The target was a polyketide cyclase / dehydrase and lipid transport family protein from Photobacterium.

Target sequence: MTIHTVTLEVTANVPKKVLFALLSDHAKLGRFFNAQYTLVRSGKPEENGIGAIREVIHGPFTYQEQVIDYKENEHIHYQIIHGAPVNEHGGWIKFTSINATQSQIHYHITFSPKIKGTGWLLKYQIQHFLKQALNNLIQHSEDVWQSTPTVTPYSHTTHEQDAISTKTRAK

Starting minibinder: MKILSYDEYYEKNKKRYGIKNEEDFKLFLKILKVALSFMGEKERKKVLKQFDNAESIIKKLDDVQ

The predicted pose of the binder on its target:
């Protein structure tokens, strides 16, 4: 049995909580992944946290993913539970700050192919679509973050620049 | 190269790729369909060479779904 790994790291000029809010909003991920996402089971205690199940329609595939570990602004671990042509799949997303206005996503995926000989092809596809989706997400986050007039970013500190950044919502 | 029917392609390749039933065969074809939808000509030729030039069979996938 062959295990394949995809690892991507991307950097954005936004705080990590902005990236986390976008990537953890399961029902709206279709904006970035060019697929239909439906939240079919809420997690507990967070709606998008542990136990959440999302259904994904991507091209000819329909599959479900379940969140199995979740810590706000820090990480998400999920697994495909059925419907995709992979076995023993795992997805790990880690969010880190570089500084107050810059952050990184570290995205790690492992799997084995369900159909013999297709692993390299699946790896190529996953890497292509994940890279495209993360680039879309990063661009969106920076467009929204930078185009919003701000007085103070995130904090209640006064006397900062006359600019407001309020793009961090819970979720 | 011989152009195969959907069923002939399935029978020829099921053992090679560990395809146990039609459901697995459809997954196999879907993997190829997705790959071919975004690849450039160089990568596309590599895929079609490895998988016995399955392009005509992939076109029939919509008829089976």
């Amino acid at each position: 049995m062959t295990i394949h790994t995809v690892t991507l790291e991307v950097t954005a000029n936004v705080p990590k909580k902005v990236l986390f809010a976008l990537l953890s909003d399961h029902a709206k991920l279709g904006r970035f992944f060019n697929a239909q996402y439906t939240l079919v089971r809420s997690g507990k205690p967070e709606e998008n946290g542990i136990g959440a199940i999302r259904e994904v329609i991507h091209g000819p595939f329909t599959y479900q993913e379940q969140v199995i570990d979740y810590k706000e602004n820090e990480h998400i671990h999920y697994q495909i539970i059925h419907g995709a042509p992979v076995n023993e799949h795992g997805g790990w997303i880690k969010f880190t700050s570089i500084n107050a206005t810059q952050s990184q996503i570290h995205y790690h995926i492992t799997f084995s192919p369900k159909i013999k000989g297709t692993g390299w092809l699946l790896k190529y596809q996953i890497q292509h679509f994940l890279k495209q989706a993360l680039n879309n997400l990063i661009q969106h986050s920076e467009d929204v973050w930078q185009s919003t007039p701000t007085v103070t970013p995130y904090s209640h500190t006064t006397h900062e620049q006359d600019a407001i950044s309020t793009k961090t919502r819970a979720k | 190269m011989k152009i195969l029917s959907y069923d002939e392609y399935y029978e020829k390749n099921k053992k090679r790729y560990g395809i146990k039933n039609e459901e697995d065969f459809k997954l196999f074809l879907k993997i190829l369909k997705v790959a071919l939808s975004f690849m450039g000509e160089k990568e596309r030729k590599k895929v079609l060479k490895q998988f016995d030039n399955a392009e005509s069979i992939i076109k029939k996938l919509d008829d089976v779904q």

All structures and binding changes were computed rather than measured, with each outcome reflecting how a model judged the predicted interface.

## Mutant 1

Changing the starting binder from R to D at position 16 and F to L at position 51 was computed to be strongly unfavorable. Binder F51 had rested against target L121, which the smaller leucine no longer held. Position 16 only grazed target K116 either way, but binder D24 lost its salt bridge to target K114. Either change could have been responsible.

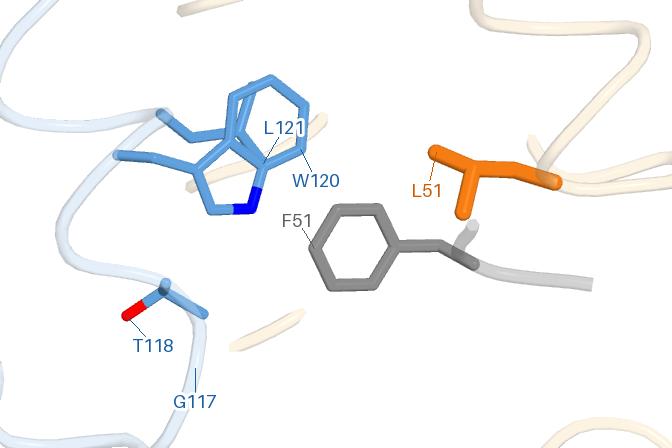
F to L at position 51 near target W120 and L121, with the old side chain gray, the new one orange and target residues blue. Dashes in these pictures mark polar contacts in a single prediction; the discussion ignores those that don't recur across predictions.

## Mutant 2

L to R at position 27, F to I at 28, K to R at 30 and M to R at 39 were together predicted to be very unfavorable. The parent's L27 and F28 had covered a largely nonpolar patch including target F61, P85 and I115. Added charge may have suited it poorly, but the mutant could not be placed reliably enough to tell.

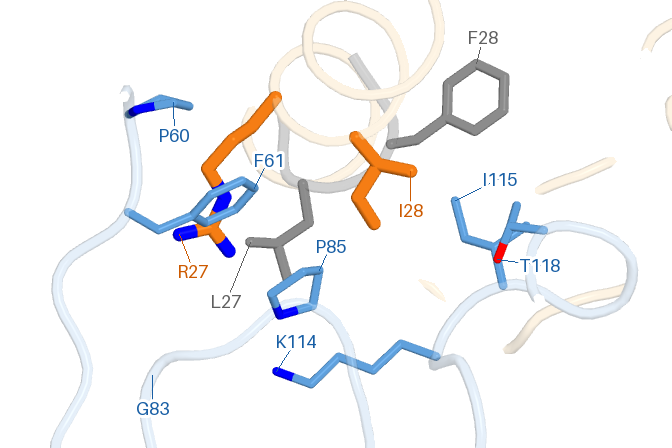
L to R at position 27 and F to I at 28, with target F61, P85 and I115.

## Mutant 3

The prediction was unfavorable for D to T at position 24, F to H at 38, K to R at 46 and V to N at 47. Threonine gave up the salt bridge to target K114. Histidine kept phenylalanine's neighbors, target Y124, Q125, H128 and F129, though it was perhaps too polar for them. Positions 46 and 47 were marginal throughout.

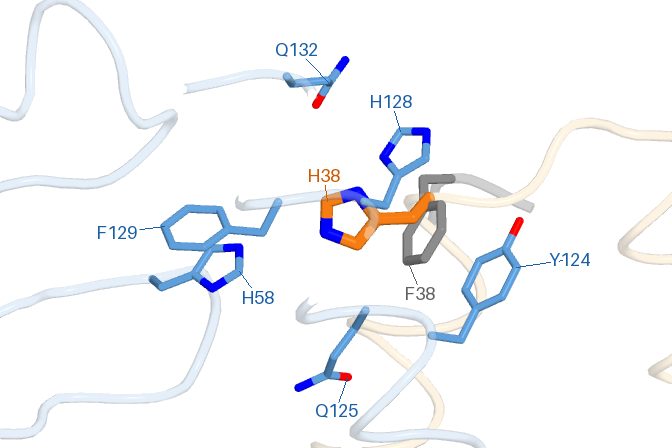
F to H at position 38, with target Y124, Q125, H128 and F129.

## Mutant 4

K to E at position 15 was computed to be neutral, and the parent was retained. Neither side chain on this first helix steadily met the target, probably explaining why charge reversal mattered so little.

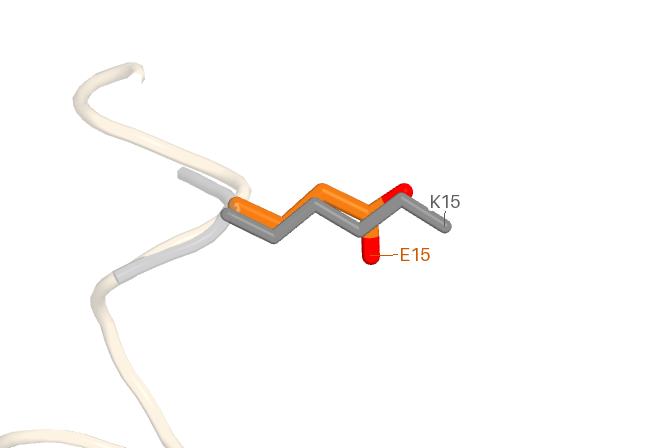
K to E at position 15, with no target residue close enough to draw.

## Mutant 5

Combining E to K at position 22, D to E at 24, L to E at 27 and K to Y at 59 was computed to be unfavorable. Binder E24 kept the charge but lost the bridge to target K114, while E27 only brushed target F61 and P85, where leucine had packed. Positions 22 and 59 stayed off the interface.

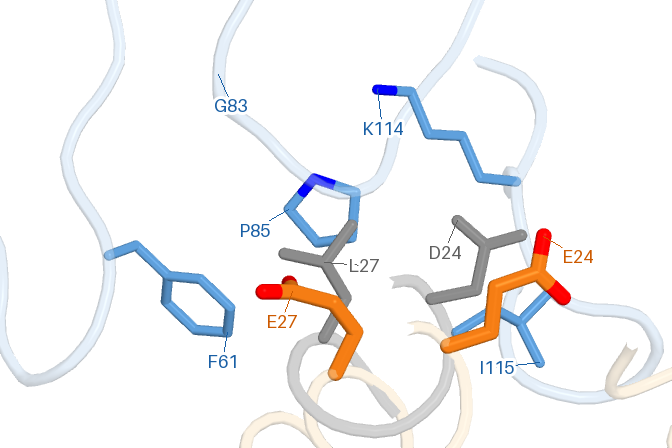
L to E at position 27 and D to E at 24, with target F61, P85 and K114.

## Mutant 6

V to A at position 47 left predicted binding essentially unchanged and was not kept. In the third helix, valine had skimmed target W120 and L121, whereas alanine settled against W120. Binder L32, M39 and E43 also gained contacts, to no evident benefit.

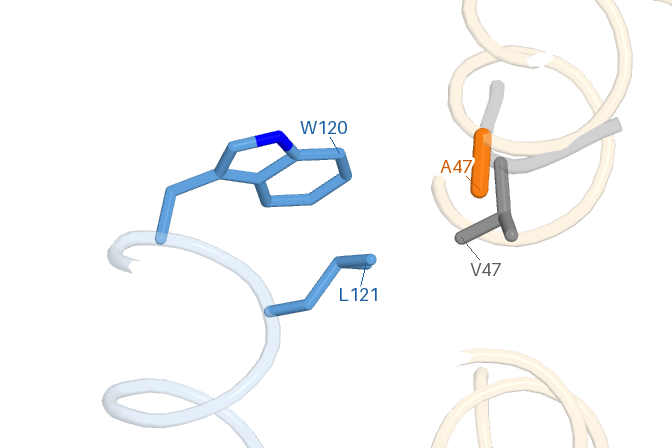
V to A at position 47, with target W120 and L121.

## Mutant 7

I to Q at position 31, V to Y at 34, M to I at 39 and Q to Y at 50 came out unfavorable in the prediction. Binder Y34 gained a hydrogen bond to target H58, but Y50 lost the one to target W120. Binder Q31 abandoned target T118 and L121, and its polar amide was plausibly a poor match for the remaining nonpolar neighbors.

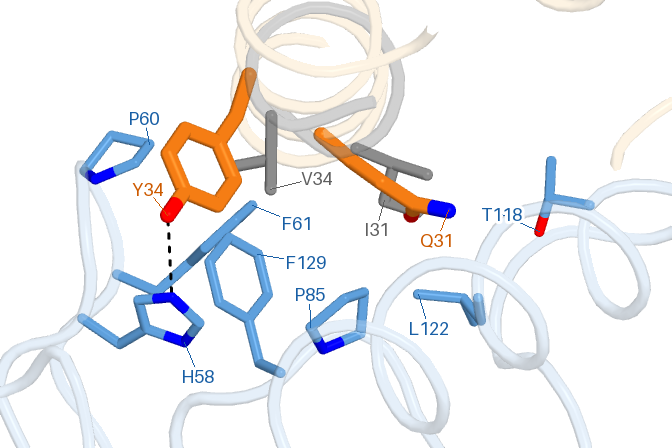
I to Q at position 31 and V to Y at 34, with target H58, P85 and L122.

## Mutant 8

D to K at position 24 with F to W at 28 was computed to be highly unfavorable. Lysine replaced the salt bridge to target K114 with a potentially repulsive pairing. Tryptophan, despite its size, kept target I115 but lost T118, and the backbone hydrogen bond between binder Y17 and target K116 disappeared.

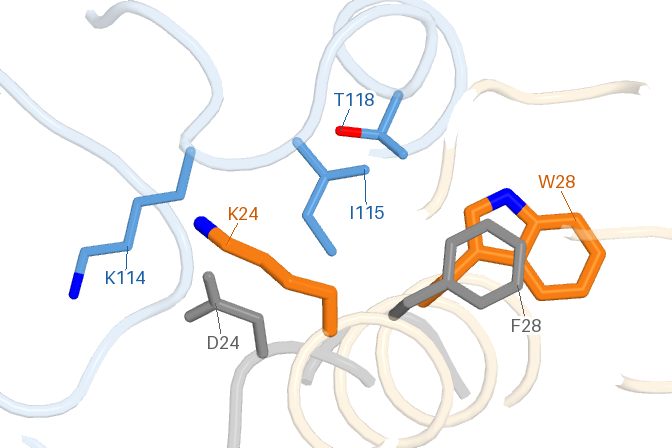
F to W at position 28 and D to K at 24, with target K114, I115 and T118.

## Mutant 9

R to K at position 16 made no appreciable computed difference. Both positive side chains merely grazed target K116, and the starting design remained the parent.

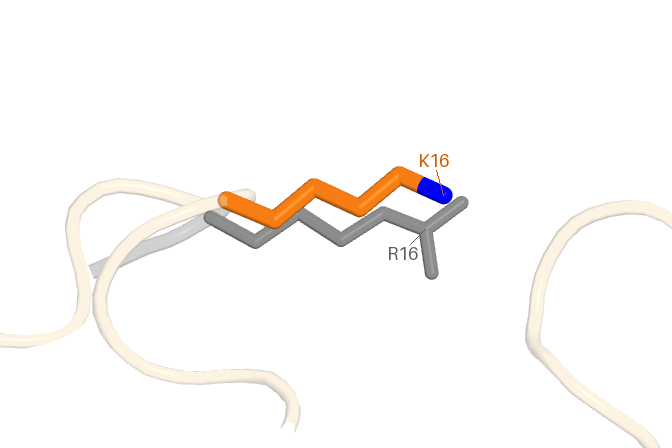
R to K at position 16, with no target residue near enough to show.

## Mutant 10

F to L at position 38 was computed to be favorable, giving a new parent. Near the end of the second helix, leucine met the same target residues as phenylalanine: Y124, Q125, H128 and F129. The backbone hydrogen bond to target Q125 moved from binder I31 to A35, suggesting that the smaller hydrophobic side chain let the helix seat differently.

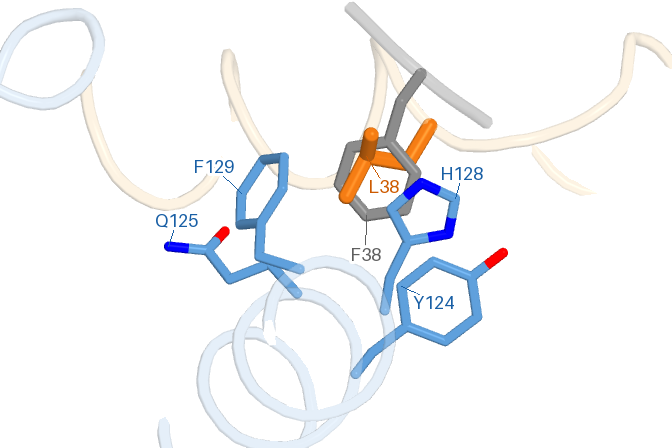
F to L at position 38, with target Y124, Q125, H128 and F129.

## Mutant 11

L to M at position 27 and A to S at 35 were jointly predicted to be favorable, and both were carried forward. Methionine kept target P85 and K114 while trading F61 for I115. Serine still lay against target L121, and its hydroxyl added hydrogen bonds to that residue's backbone and to target Q125. Flexible packing, a well-placed polar group or both may have helped.

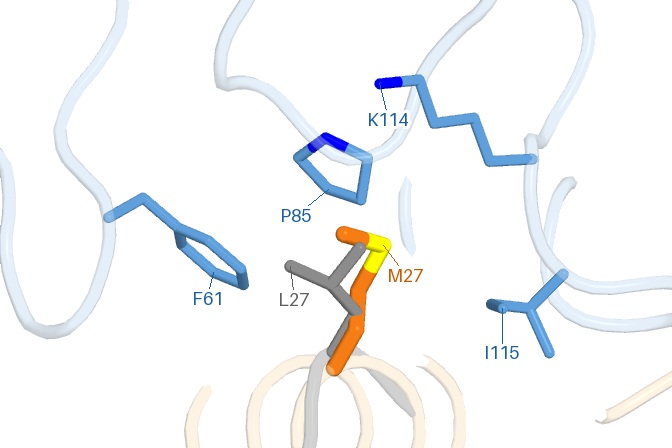
L to M at position 27, with target F61, P85, K114 and I115.

## Mutant 12

R to G at position 16 plus Y to F at 17 was computed to be sharply unfavorable. The contacts did not explain this: position 16 still brushed target K116, and position 17 kept its backbone hydrogen bond there. Glycine may have loosened the first helix, or the tyrosine hydroxyl may have mattered within the binder.

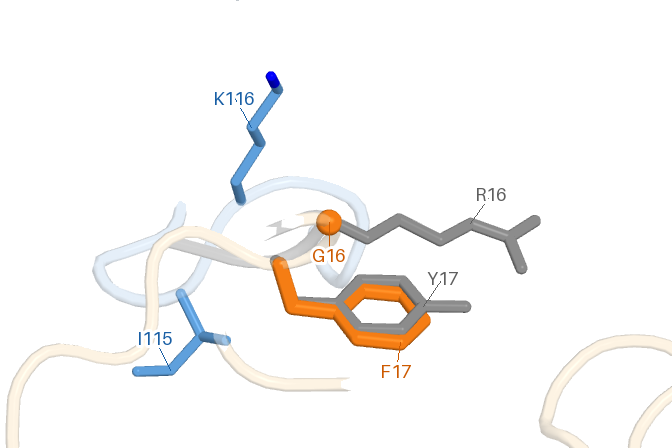
Y to F at position 17 and R to G at 16, with target I115 and K116.

## Mutant 13

For Y to F at position 17 with S to Y at 35, the prediction was strongly unfavorable. This time binder F17 lost the backbone bond to target K116. Binder Y35 spread across target W120, L121, Y124 and Q125 without serine's hydrogen bonds, so broader contact was no guarantee of improvement.

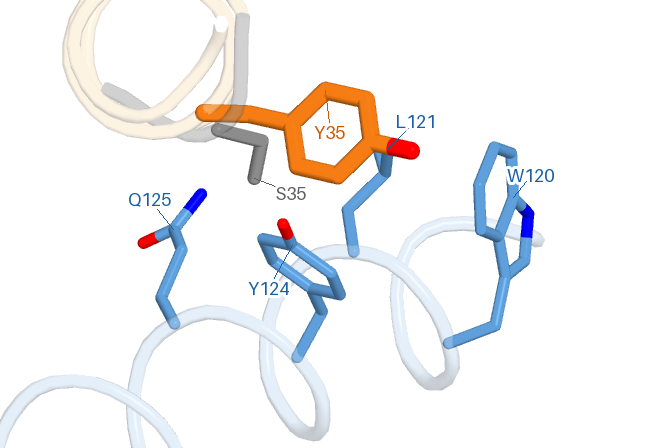
S to Y at position 35, with target W120, L121, Y124 and Q125.

## Mutant 14

I to F at position 19, D to E at 24, M to E at 27 and S to N at 35 were computed to be very unfavorable. Position 19 remained peripheral, binder E24 lay against target K114 and I115, and asparagine preserved serine's hydrogen bonds. Binder E27 formed a salt bridge with target K114 but surrendered methionine's packing on P85 and I115, possibly a poor exchange.

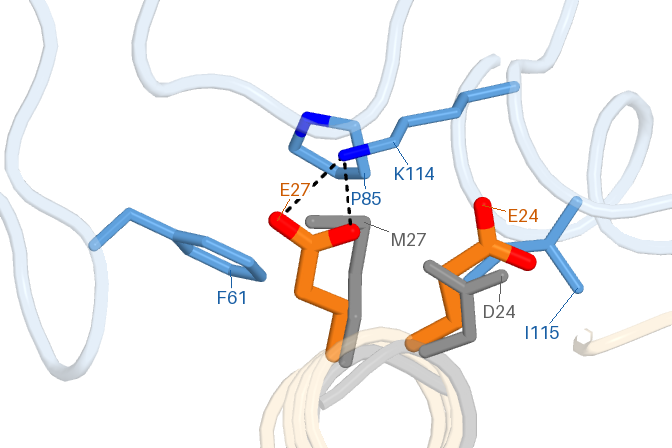
M to E at position 27 and D to E at 24, with target P85, K114 and I115.

## Mutant 15

Together, Y to I at position 17, D to N at 24, K to H at 30 and F to H at 51 had a large, unfavorable computed effect. Binder H30 preserved lysine's packing on target P60 and F61. The other positions lost, respectively, the backbone bond to target K116 and firm contact with target I115 and L121.

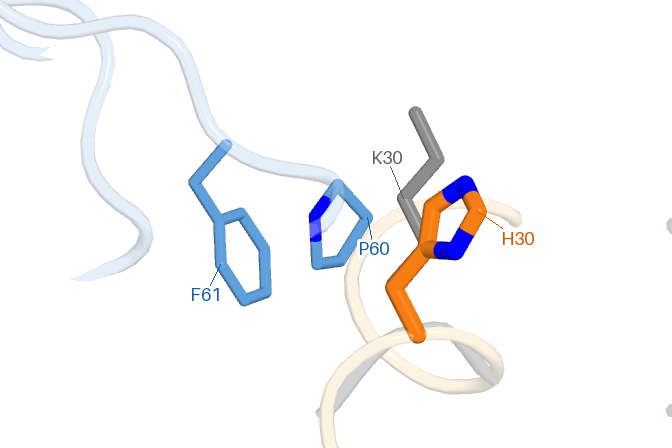
K to H at position 30, with target P60 and F61.

## Mutant 16

Pairing Y to I at position 17 with I to S at 31 was predicted to be highly unfavorable. The backbone bond to target K116 survived. Serine hydrogen-bonded to target Q125 but vacated isoleucine's seat among target P85, T118, L121 and L122. That lost packing was a likely cost, although position 17 may have contributed.

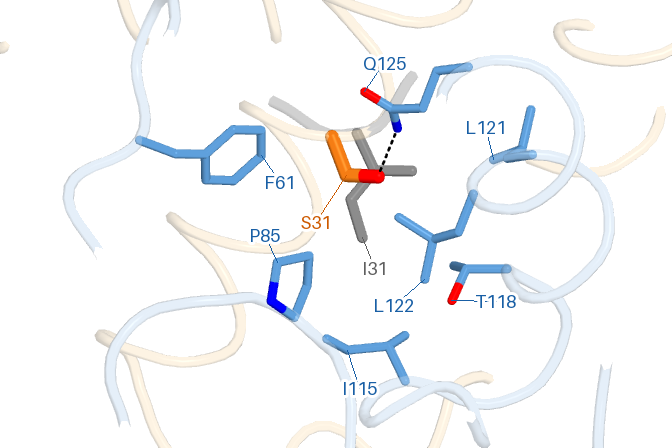
I to S at position 31, with target P85, T118, L121, L122 and Q125.

## Mutant 17

F to L at position 28, I to S at 31, V to R at 34 and L to F at 38 were computed to be strongly unfavorable. Binder L28 scarcely reached target I115 and T118, S31 again shed isoleucine's packing, and F38 undid an earlier gain. New hydrogen bonds from binder R34 to target H58 apparently could not compensate.

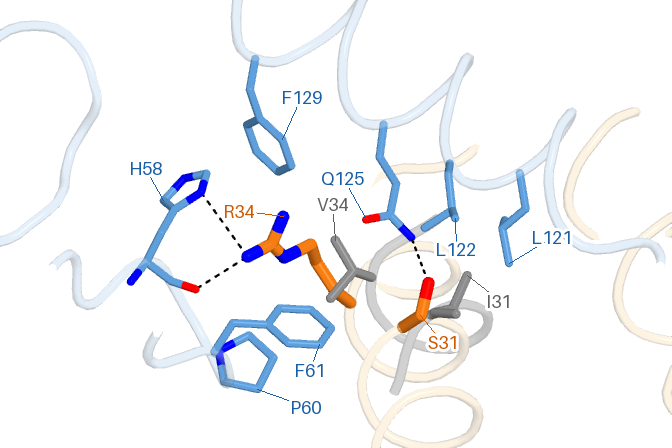
I to S at position 31 and V to R at 34, with target H58, L122 and Q125.

## Mutant 18

K to E at position 15, L to I at 32, Q to I at 50 and V to M at 64 were computed to be favorable, and all were kept. Binder Q50 no longer had a steady contact in this parent, whereas isoleucine packed against target W120. Position 32 still only skimmed target L121, and 15 and 64 stayed clear. Covering the tryptophan was a plausible cause, though it was never tested alone.

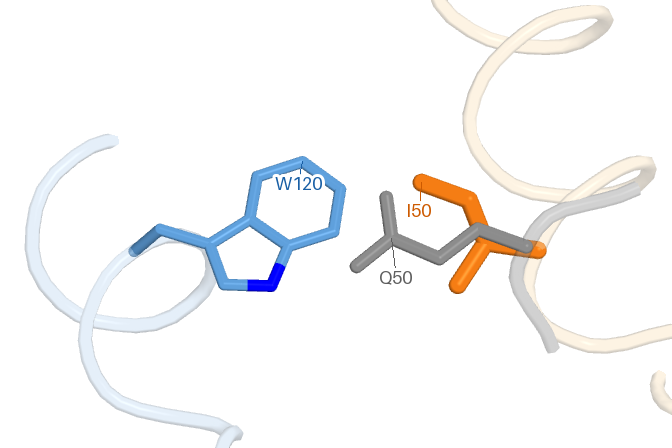
Q to I at position 50, with target W120.

## The final design

Mutant 18 was the best overall, with predicted binding far more favorable than at the start: MKILSYDEYYEKNKERYGIKNEEDFKMFLKIIKVSLSLMGEKERKKVLKIFDNAESIIKKLDDMQ

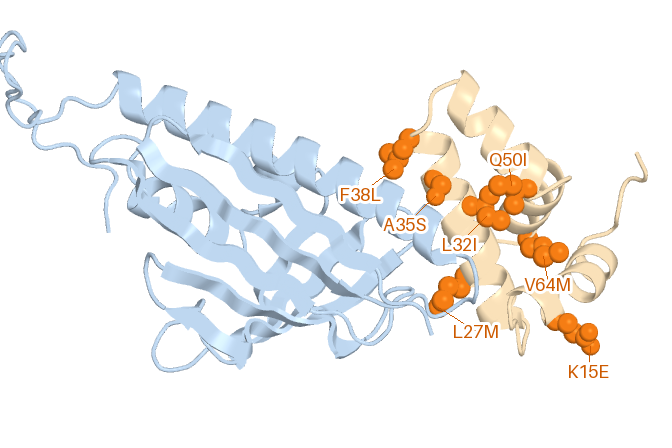
The final complex, with the target pale blue, the binder pale orange and side chains that differ from the start as orange spheres.

The predictions favored a mostly hydrophobic face on the binder's second helix: methionine at 27 and phenylalanine at 28 around target I115, isoleucine at 31 against target P85, L121 and L122, and valine at 34 by target P60 and F129. Leucine was preferred over phenylalanine at 38, the only gain isolated to a single change. At 35, a small serine suited hydrogen bonding to target Q125.

On the flanks, the favored design kept binder Y17 bonded through its backbone to target K116, binder D24 beside target I115, and nonpolar binder V47, I50 and F51 around target W120. Position 15 tolerated either charge.

Though tested only in combinations, the changes to avoid were charge at 27, polar residues at 31, bulk at 34 or 35, and replacements of binder Y17, D24, F28 or F51. New hydrogen bonds or salt bridges did not rescue predicted binding in mutants that gave up the central nonpolar packing.